Client: The target is prefoldin subunit 4 from Pucciniales: MRMLHSSAADEPEVEVNQADQANINRFSNLNVQYEELEAKLQAKKDELDYLSELETDLMMLDDDELVMYKLETSLVHMTPAKATELNERNQKKLSDTVDRLQADLEKCDEEMSQLKKLLYKKFGNTINLERNEPA

The starting nanobody, numbered sequentially along the chain, is: EVQLQESGGGLVQAGGSLRLSCAASGSISGVLFEGWYRQAPGKQREVVAVIFTNGFTIYVDSVKGRFTISRDNAKNTVYLQMNSLKPEDTAVYYCNVNFQSSGGTGEWGKGTLVTVSS

In silico complex, binder last:
Amino acid sequence: MRMLHSSAADEPEVEVNQADQANINRFSNLNVQYEELEAKLQAKKDELDYLSELETDLMMLDDDELVMYKLETSLVHMTPAKATELNERNQKKLSDTVDRLQADLEKCDEEMSQLKKLLYKKFGNTINLERNEPA
Amino acid sequence: EVQLQESGGGLVQAGGSLRLSCAASGSISGVLFEGWYRQAPGKQREVVAVIFTNGFTIYVDSVKGRFTISRDNAKNTVYLQMNSLKPEDTAVYYCNVNFQSSGGTGEWGKGTLVTVSS
């Protein structure tokens, strides 16, 4: 089986050149980059969801109670009003980060799609006589 | 949704051989090409070999003549035959499937570890 693609048969008129290998290398790098960006985007979306839930919880507290709010790496006691203000700032920063990551993914996907078309046009349709019968 | 499962990794002496398998389950309609990637400790993942649906193959220079990618269409399985293995081939090997349709990076397997001892 394995044998159809190990290509004992003559290659058609298409040859692999340095530009072709550069294109597959570029695609491969974008392929990995896309995976990393997608994971980062999901993590940031999850964090944003947490801040949205926290905002709701803060709205239900009495102004007289202190809450512990995460500031950088520490938990700090503050009023719910102050925590809400900080939470809104953090939501805005995080939302901006999410928007930037989404734009980066879109650019990555666009270039990958262009490279897919290029590689398929040159290599994907050059052999019309595939053999499904083993030797 | 397609799910990919790699197998065949393990420990082997330099000069030895291994055959990796990537079995696909689910819908594989519209596959454009499939590939093997690897990630060595502390390095970025890199392409090793690509196979197109028409059987054409592309290899990175460091594995040409030693590695062979192939496909068994009846089993929806892609193979990587690795011969004359070197310690620098030590890595986690991942398979990846790319579809003709627009969007996304396709599907990735979870990886299989290959260790080549000197």
């Amino acid at each position: 089986m394995r044998m159809l693609h190990s290509s004992a048969a003559d290659e058609p008129e298409v040859e692999v050149n340095q530009a072709d290998q550069a294109n597959i290398n570029r695609f491969s790098n974008l392929n990995v980059q896309y995976e990393e960006l997608e994971a980062k985007l999901q993590a940031k979306k999850d964090e944003l969801d947490y801040l949205s839930e926290l905002e709701t919880d803060l709205m239900m507290l009495d102004d007289d109670e202190l809450v512990m709010y995460k500031l950088e790496t520490s938990l700090v006691h503050m009023t719910p009003a102050k925590a809400t203000e900080l939470n809104e700032r953090n939501q805005k920063k995080l939302s901006d980060t999410v928007d930037r990551l989404q734009a980066d993914l879109e650019k990555c996907d666009e270039e990958m799609s262009q490279l897919k078309k290029l590689l398929y046009k040159k290599f994907g349709n050059t052999i019309n006589l595939e053999r499904n019968e083993p030797a | 949704e397609v799910q990919l499962q790699e197998s065949g990794g393990g420990l082997v002496q330099a000069g030895g051989s291994l055959r990796l398998s990537c079995a696909a389950s689910g819908s594989i309609s519209g596959v454009l090409f499939e590939g093997w990637y690897r990630q060595a400790p502390g390095k970025q993942r890199e392409v090793v070999a690509v196979i197109f649906t028409n059987g054409f193959t592309i290899y990175v220079d460091s594995v040409k003549g030693r590695f062979t990618i192939s496909r068994d269409n009846a089993k929806n399985t892609v193979y990587l035959q690795m011969n004359s293995l070197k310690p620098e081939d030590t890595a986690v090997y991942y398979c990846n499937v790319n579809f003709q349709s627009s969007g996304g990076t396709g599907e990735w397997g979870k990886g299989t570890l290959v260790t080549v001892s000197s």

Consultant: Every structure and binding outcome here is a computed prediction, not an experimental measurement.

Client: The first trial pairs F33I in CDR1 with T105Y in CDR3. F33 packs on target F27, while T105 hydrogen-bonds to target N31 and rests on Y34. What does the pair do to predicted affinity?

Consultant: It lowers it sharply, so the starting design remains the parent. No reliable pose emerges, and the two mutations' effects can't be separated.

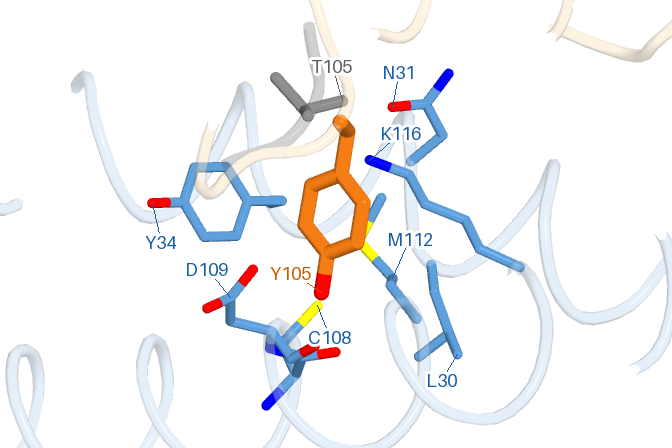
T105Y overlaid on the parent's pose near target N31 and Y34, with the old side chain gray, the new one orange and target residues blue. Each close-up shows one of several predicted models, with close polar atoms joined by dashes; the text goes by what most predictions agree on, which may be fewer bonds.

Client: F52, in CDR2, packs on target L119 and F123. Relative to the parent, would F52Y be expected to raise or lower binding?

Consultant: Lower it, most likely by a lot. The binder no longer settles convincingly on the target. Tyrosine adds only a hydroxyl, which may find neither room nor a partner in this hydrophobic patch.

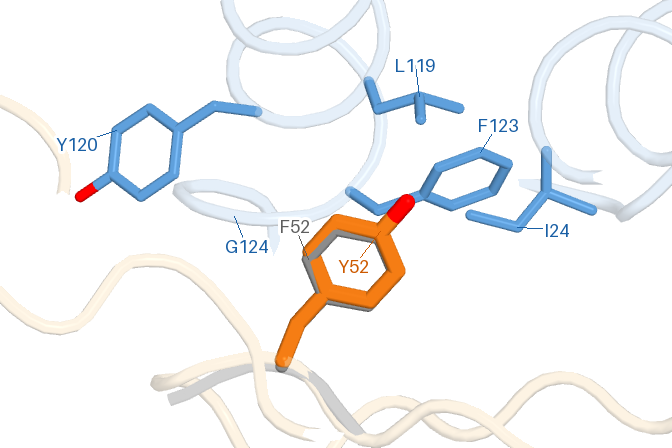
F52Y overlaid on the parent's pose near target I24, L119 and F123.

Client: S102, in CDR3, has no steady target contact. Does S102G make this a weaker binder in the model?

Consultant: No, a stronger one, and it becomes the parent. The pose shifts and G102 just grazes target K116. That hardly explains the gain, though glycine's flexibility may let the loop sit better.

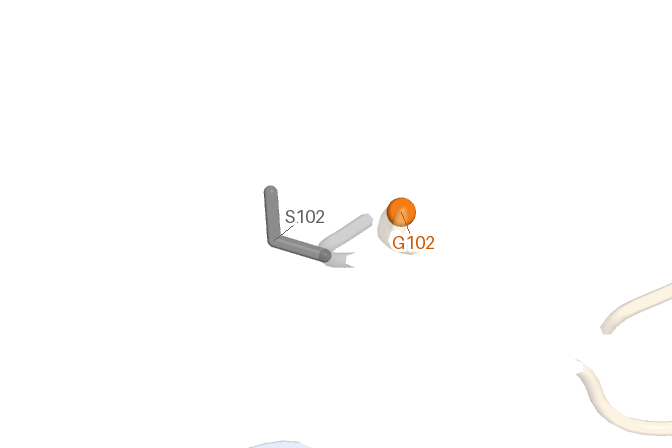
S102G, with no target residue close enough to be drawn.

Client: I58, in CDR2, packs on target V16, Q21 and I24, and G103, in CDR3, brushes target D109. What do I58V and G103Y together do to predicted affinity?

Consultant: They lower it greatly and leave the pose uncertain. Valine may underfill its site, or tyrosine may crowd the loop; the trial doesn't say which.

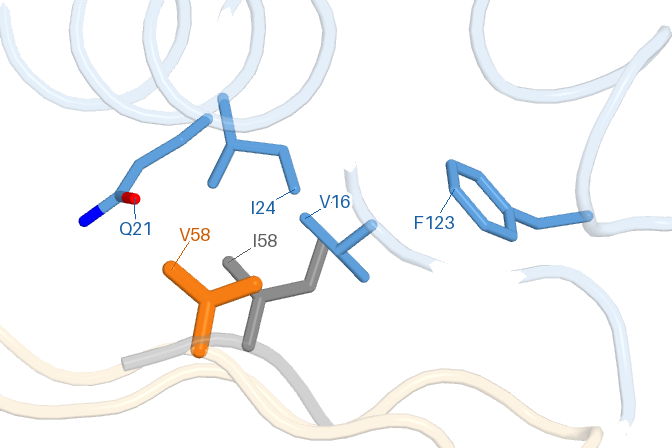
I58V near target V16, Q21, I24 and F123.

Client: Would I58F, replacing the same isoleucine against target V16, Q21 and I24, be expected to raise or lower binding?

Consultant: Raise it, most likely, and it is carried forward. F58 keeps those contacts and reaches target F123, although the pose shifts and binder V50 leaves target I24. The larger ring probably covers the hydrophobic surface more fully.

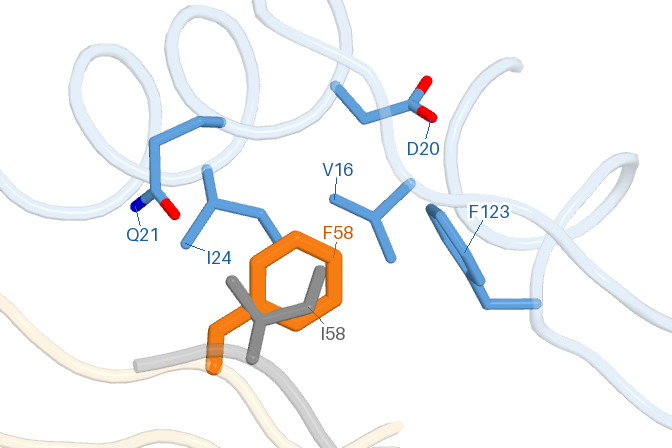
I58F near target V16, Q21, I24 and F123.

Client: N96, in CDR3, hydrogen-bonds to target N31. Does N96I weaken predicted binding?

Consultant: Yes, severely. Isoleucine can't make that bond and scarcely reaches N31. Binder T105 also loses its bonds to N31, and binder W108 comes off target E35, suggesting that N96 helps organize the surrounding contacts.

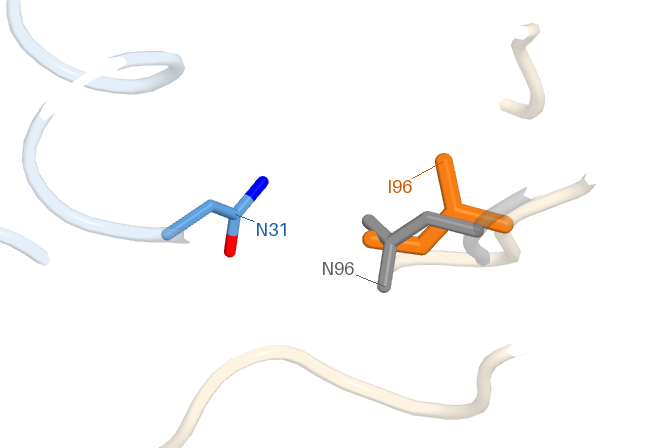
N96I beside target N31.

Client: N98, also in CDR3, packs on target F27. What does N98S do to predicted affinity?

Consultant: Nothing meaningful, so the parent keeps N98. Serine still rests on F27, and a smaller neutral polar side chain seems sufficient.

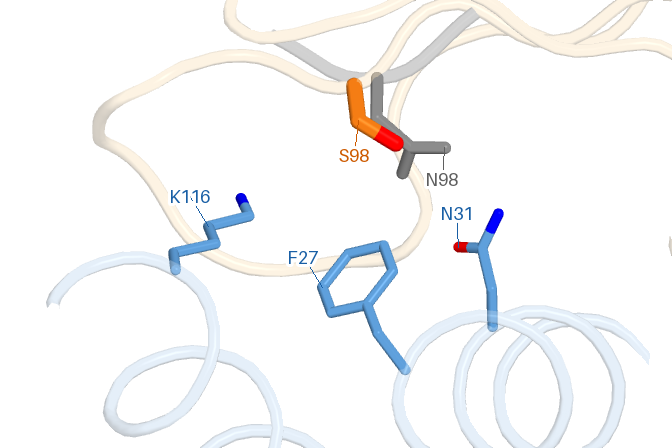
N98S near target F27, N31 and K116.

Client: Take N98Y with T105V. N98 lies on target F27, while T105 bonds to target N31 and packs on Y34 and E35. Would you expect binding to rise or fall?

Consultant: Fall, most likely steeply. Y98 adds packing on target M112 and K116, but V105 retains only Y34. The pose shifts, with binder Q100 gaining a backbone bond to K116 and binder F58 leaving target V16. The bulky ring, the lost hydroxyl or both could be responsible.

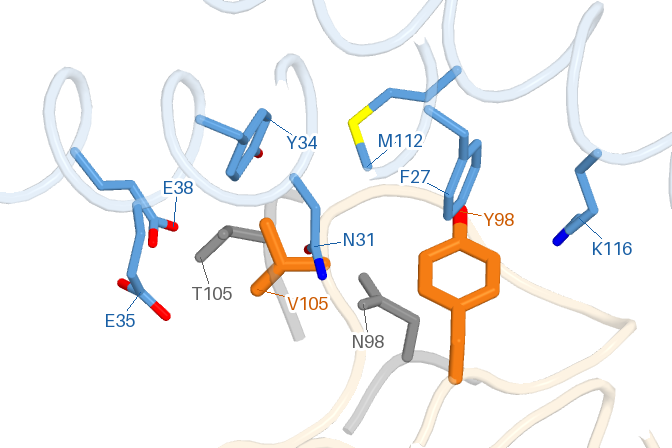
T105V and N98Y near target F27, N31, Y34, M112 and K116.

Client: F58 packs on target V16, Q21, I24 and F123. Does F58Y make the modelled binding weaker?

Consultant: No, it is about unchanged, and F58 stays. Y58 packs only on I24, and binder N54 loses its bond to the backbone of F123. Those losses cost surprisingly little, so the ring on I24 may be what matters most.

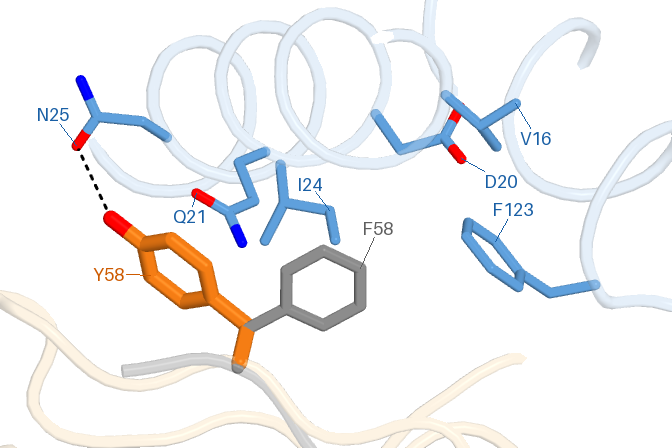
F58Y near target V16, Q21, I24 and F123.

Client: F33S and F58N replace the ring on target F27 and the ring on target V16, Q21, I24 and F123. What happens to predicted affinity?

Consultant: It drops heavily, with no dependable pose. Small polar side chains presumably cover these hydrophobic surfaces poorly, though neither mutation is isolated.

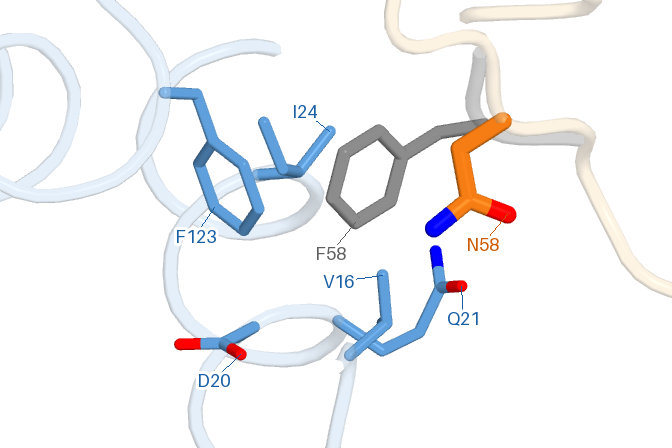
F58N overlaid on the parent's pose near target V16, I24 and F123.

Client: F52 now packs on target I24, L119 and F123. Relative to the parent, would F52M be expected to raise or lower binding?

Consultant: Neither; it would likely stay level, so F52 is retained. Methionine touches only F123. Taken with F52Y, this suggests that being nonpolar matters more here than being aromatic.

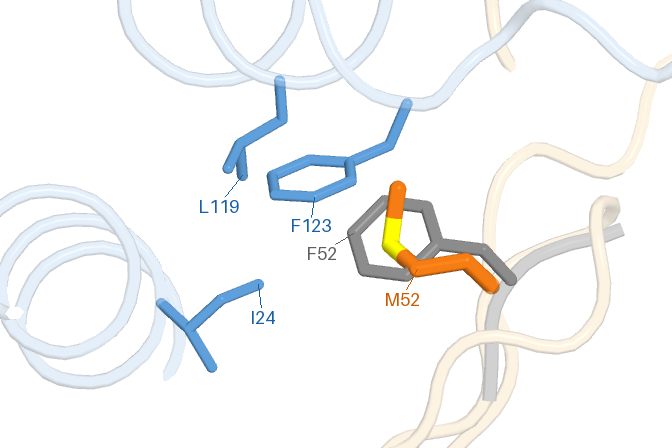
F52M near target I24, L119 and F123.

Client: Does F33R, replacing the ring that packs on target F27, give a weaker binder in the model?

Consultant: Yes, far weaker, and the complex can't be placed with confidence. A long, charged side chain is probably hard to bury against F27.

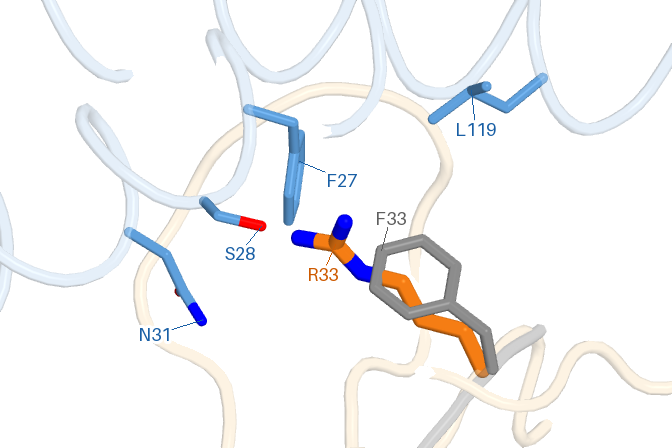
F33R overlaid on the parent's pose near target F27, S28, N31 and L119.

Client: F33 sits on target F27, and T105 bonds to target N31 while packing on Y34 and E35. What do F33V and T105R together do to predicted affinity?

Consultant: They raise it, and both enter the parent. V33 still packs on F27. R105 gives up the N31 bonds but keeps Y34 and forms a salt bridge with target E38.

Elsewhere, binder L32 gains target L119, binder N98 bonds to target K116, and binder N54 now bonds to target F123 backbone to backbone. Binder F58 loses target V16, and binder G102 loses a backbone bond to K116. The salt bridge is a plausible cause, but neither mutation can take the credit alone.

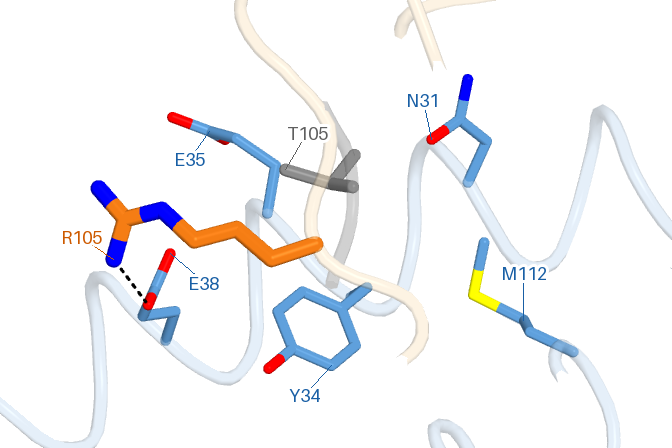
T105R near target N31, Y34, E35 and E38.

Client: N98 now packs on target F27 and hydrogen-bonds to target N31 and K116. Would N98D be expected to raise or lower binding?

Consultant: Lower it, most likely by a wide margin, with no clear pose. Aspartate is almost the same shape, but can't donate a side-chain hydrogen bond. Burying its charge beside F27 may cost more than nearby K116 repays.

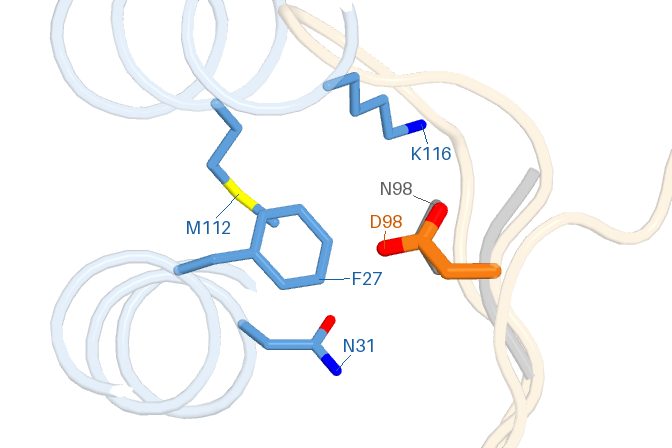
N98D overlaid on the parent's pose near target F27, N31, M112 and K116.

Client: F56, in CDR2, packs on target V16 and F123. Does F56W weaken predicted binding?

Consultant: Yes, greatly, and the pose becomes unreliable. Tryptophan is still aromatic, but may be too large for this spot.

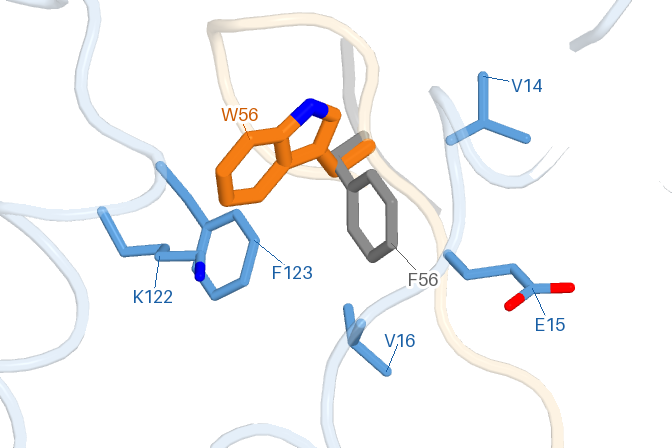
F56W overlaid on the parent's pose near target V16, K122 and F123.

Client: N54, in CDR2, packs on target F123 and shares a backbone hydrogen bond with it. What does N54I do to predicted affinity?

Consultant: It lowers it drastically, leaving no trustworthy pose. Isoleucine could in principle keep a backbone bond, so the trouble may be shape: asparagine suits tight turns that branched side chains resist.

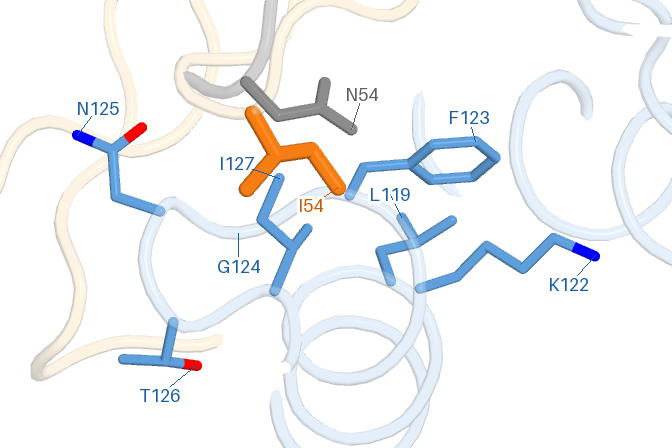
N54I overlaid on the parent's pose near target F123, G124 and N125.

Client: In CDR3, the backbone of F99 bonds to target K116, and that of G104 to target D109. Would F99W with G104D be expected to raise or lower binding?

Consultant: Lower it, most likely a great deal, and no well-defined complex emerges. Aspartate could repel D109 or strain the loop, and tryptophan could crowd it, but their shares are unknown.

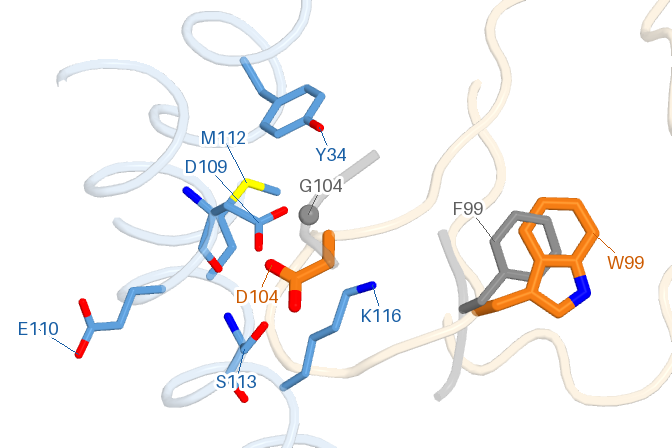
G104D and F99W overlaid on the parent's pose near target D109, S113 and K116.

Client: T53, in CDR2, lightly touches target F123 and G124. Does T53S make this a weaker binder in the model?

Consultant: No, binding is essentially unchanged, and T53 stays. Serine bonds to the backbone of target N125, but a bond to this loop may simply replace one to water.

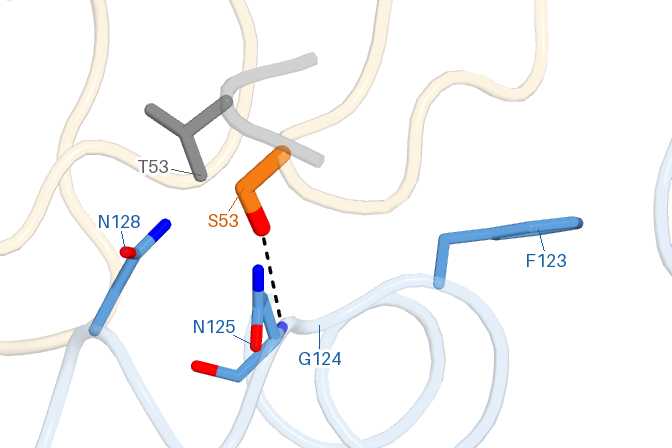
T53S near target F123, G124 and N125.

Client: Which design comes out best overall?

Consultant: The one carrying S102G, I58F, F33V and T105R. It has a confidently modelled interface and is predicted to bind far better than the start.

Its sequence is: EVQLQESGGGLVQAGGSLRLSCAASGSISGVLVEGWYRQAPGKQREVVAVIFTNGFTFYVDSVKGRFTISRDNAKNTVYLQMNSLKPEDTAVYYCNVNFQSGGGRGEWGKGTLVTVSS

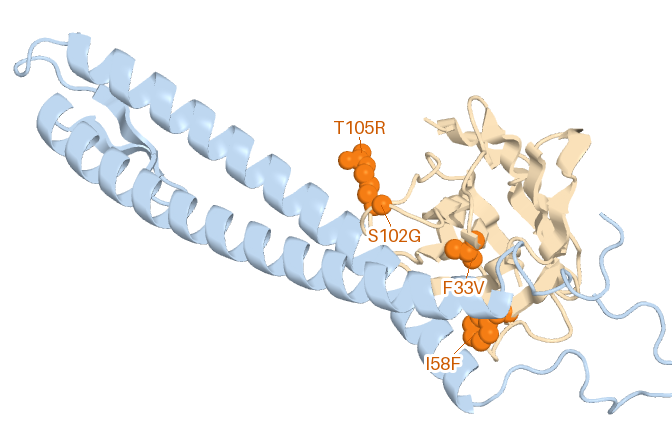
The final complex, with the target pale blue, the binder pale orange and the side chains that differ from the start as orange spheres.

Client: What does this target want from a binder?

Consultant: The predictions favor hydrophobic cover for target V16, I24, L119 and F123. That means phenylalanine or methionine at binder position 52, phenylalanine at 56, and phenylalanine or tyrosine at 58, with asparagine kept at 54. Target F27 suits a nonpolar residue at binder 33, where valine serves when paired with R105.

Around target N31 and K116, they favor neutral polar side chains: asparagine at binder 96, and asparagine or serine at 98. Binder Y37 and W108 also contact N31, though neither is varied. The favored CDR3 has glycines at 102 to 104, backbone bonds to target K116 and D109, and arginine at 105 reaching target E38.

They disfavor arginine at binder 33, aspartate at 98, tyrosine at 52, tryptophan at 56, and isoleucine at 54 or 96. Added bulk in CDR3 also looks risky, though that evidence comes from paired mutations.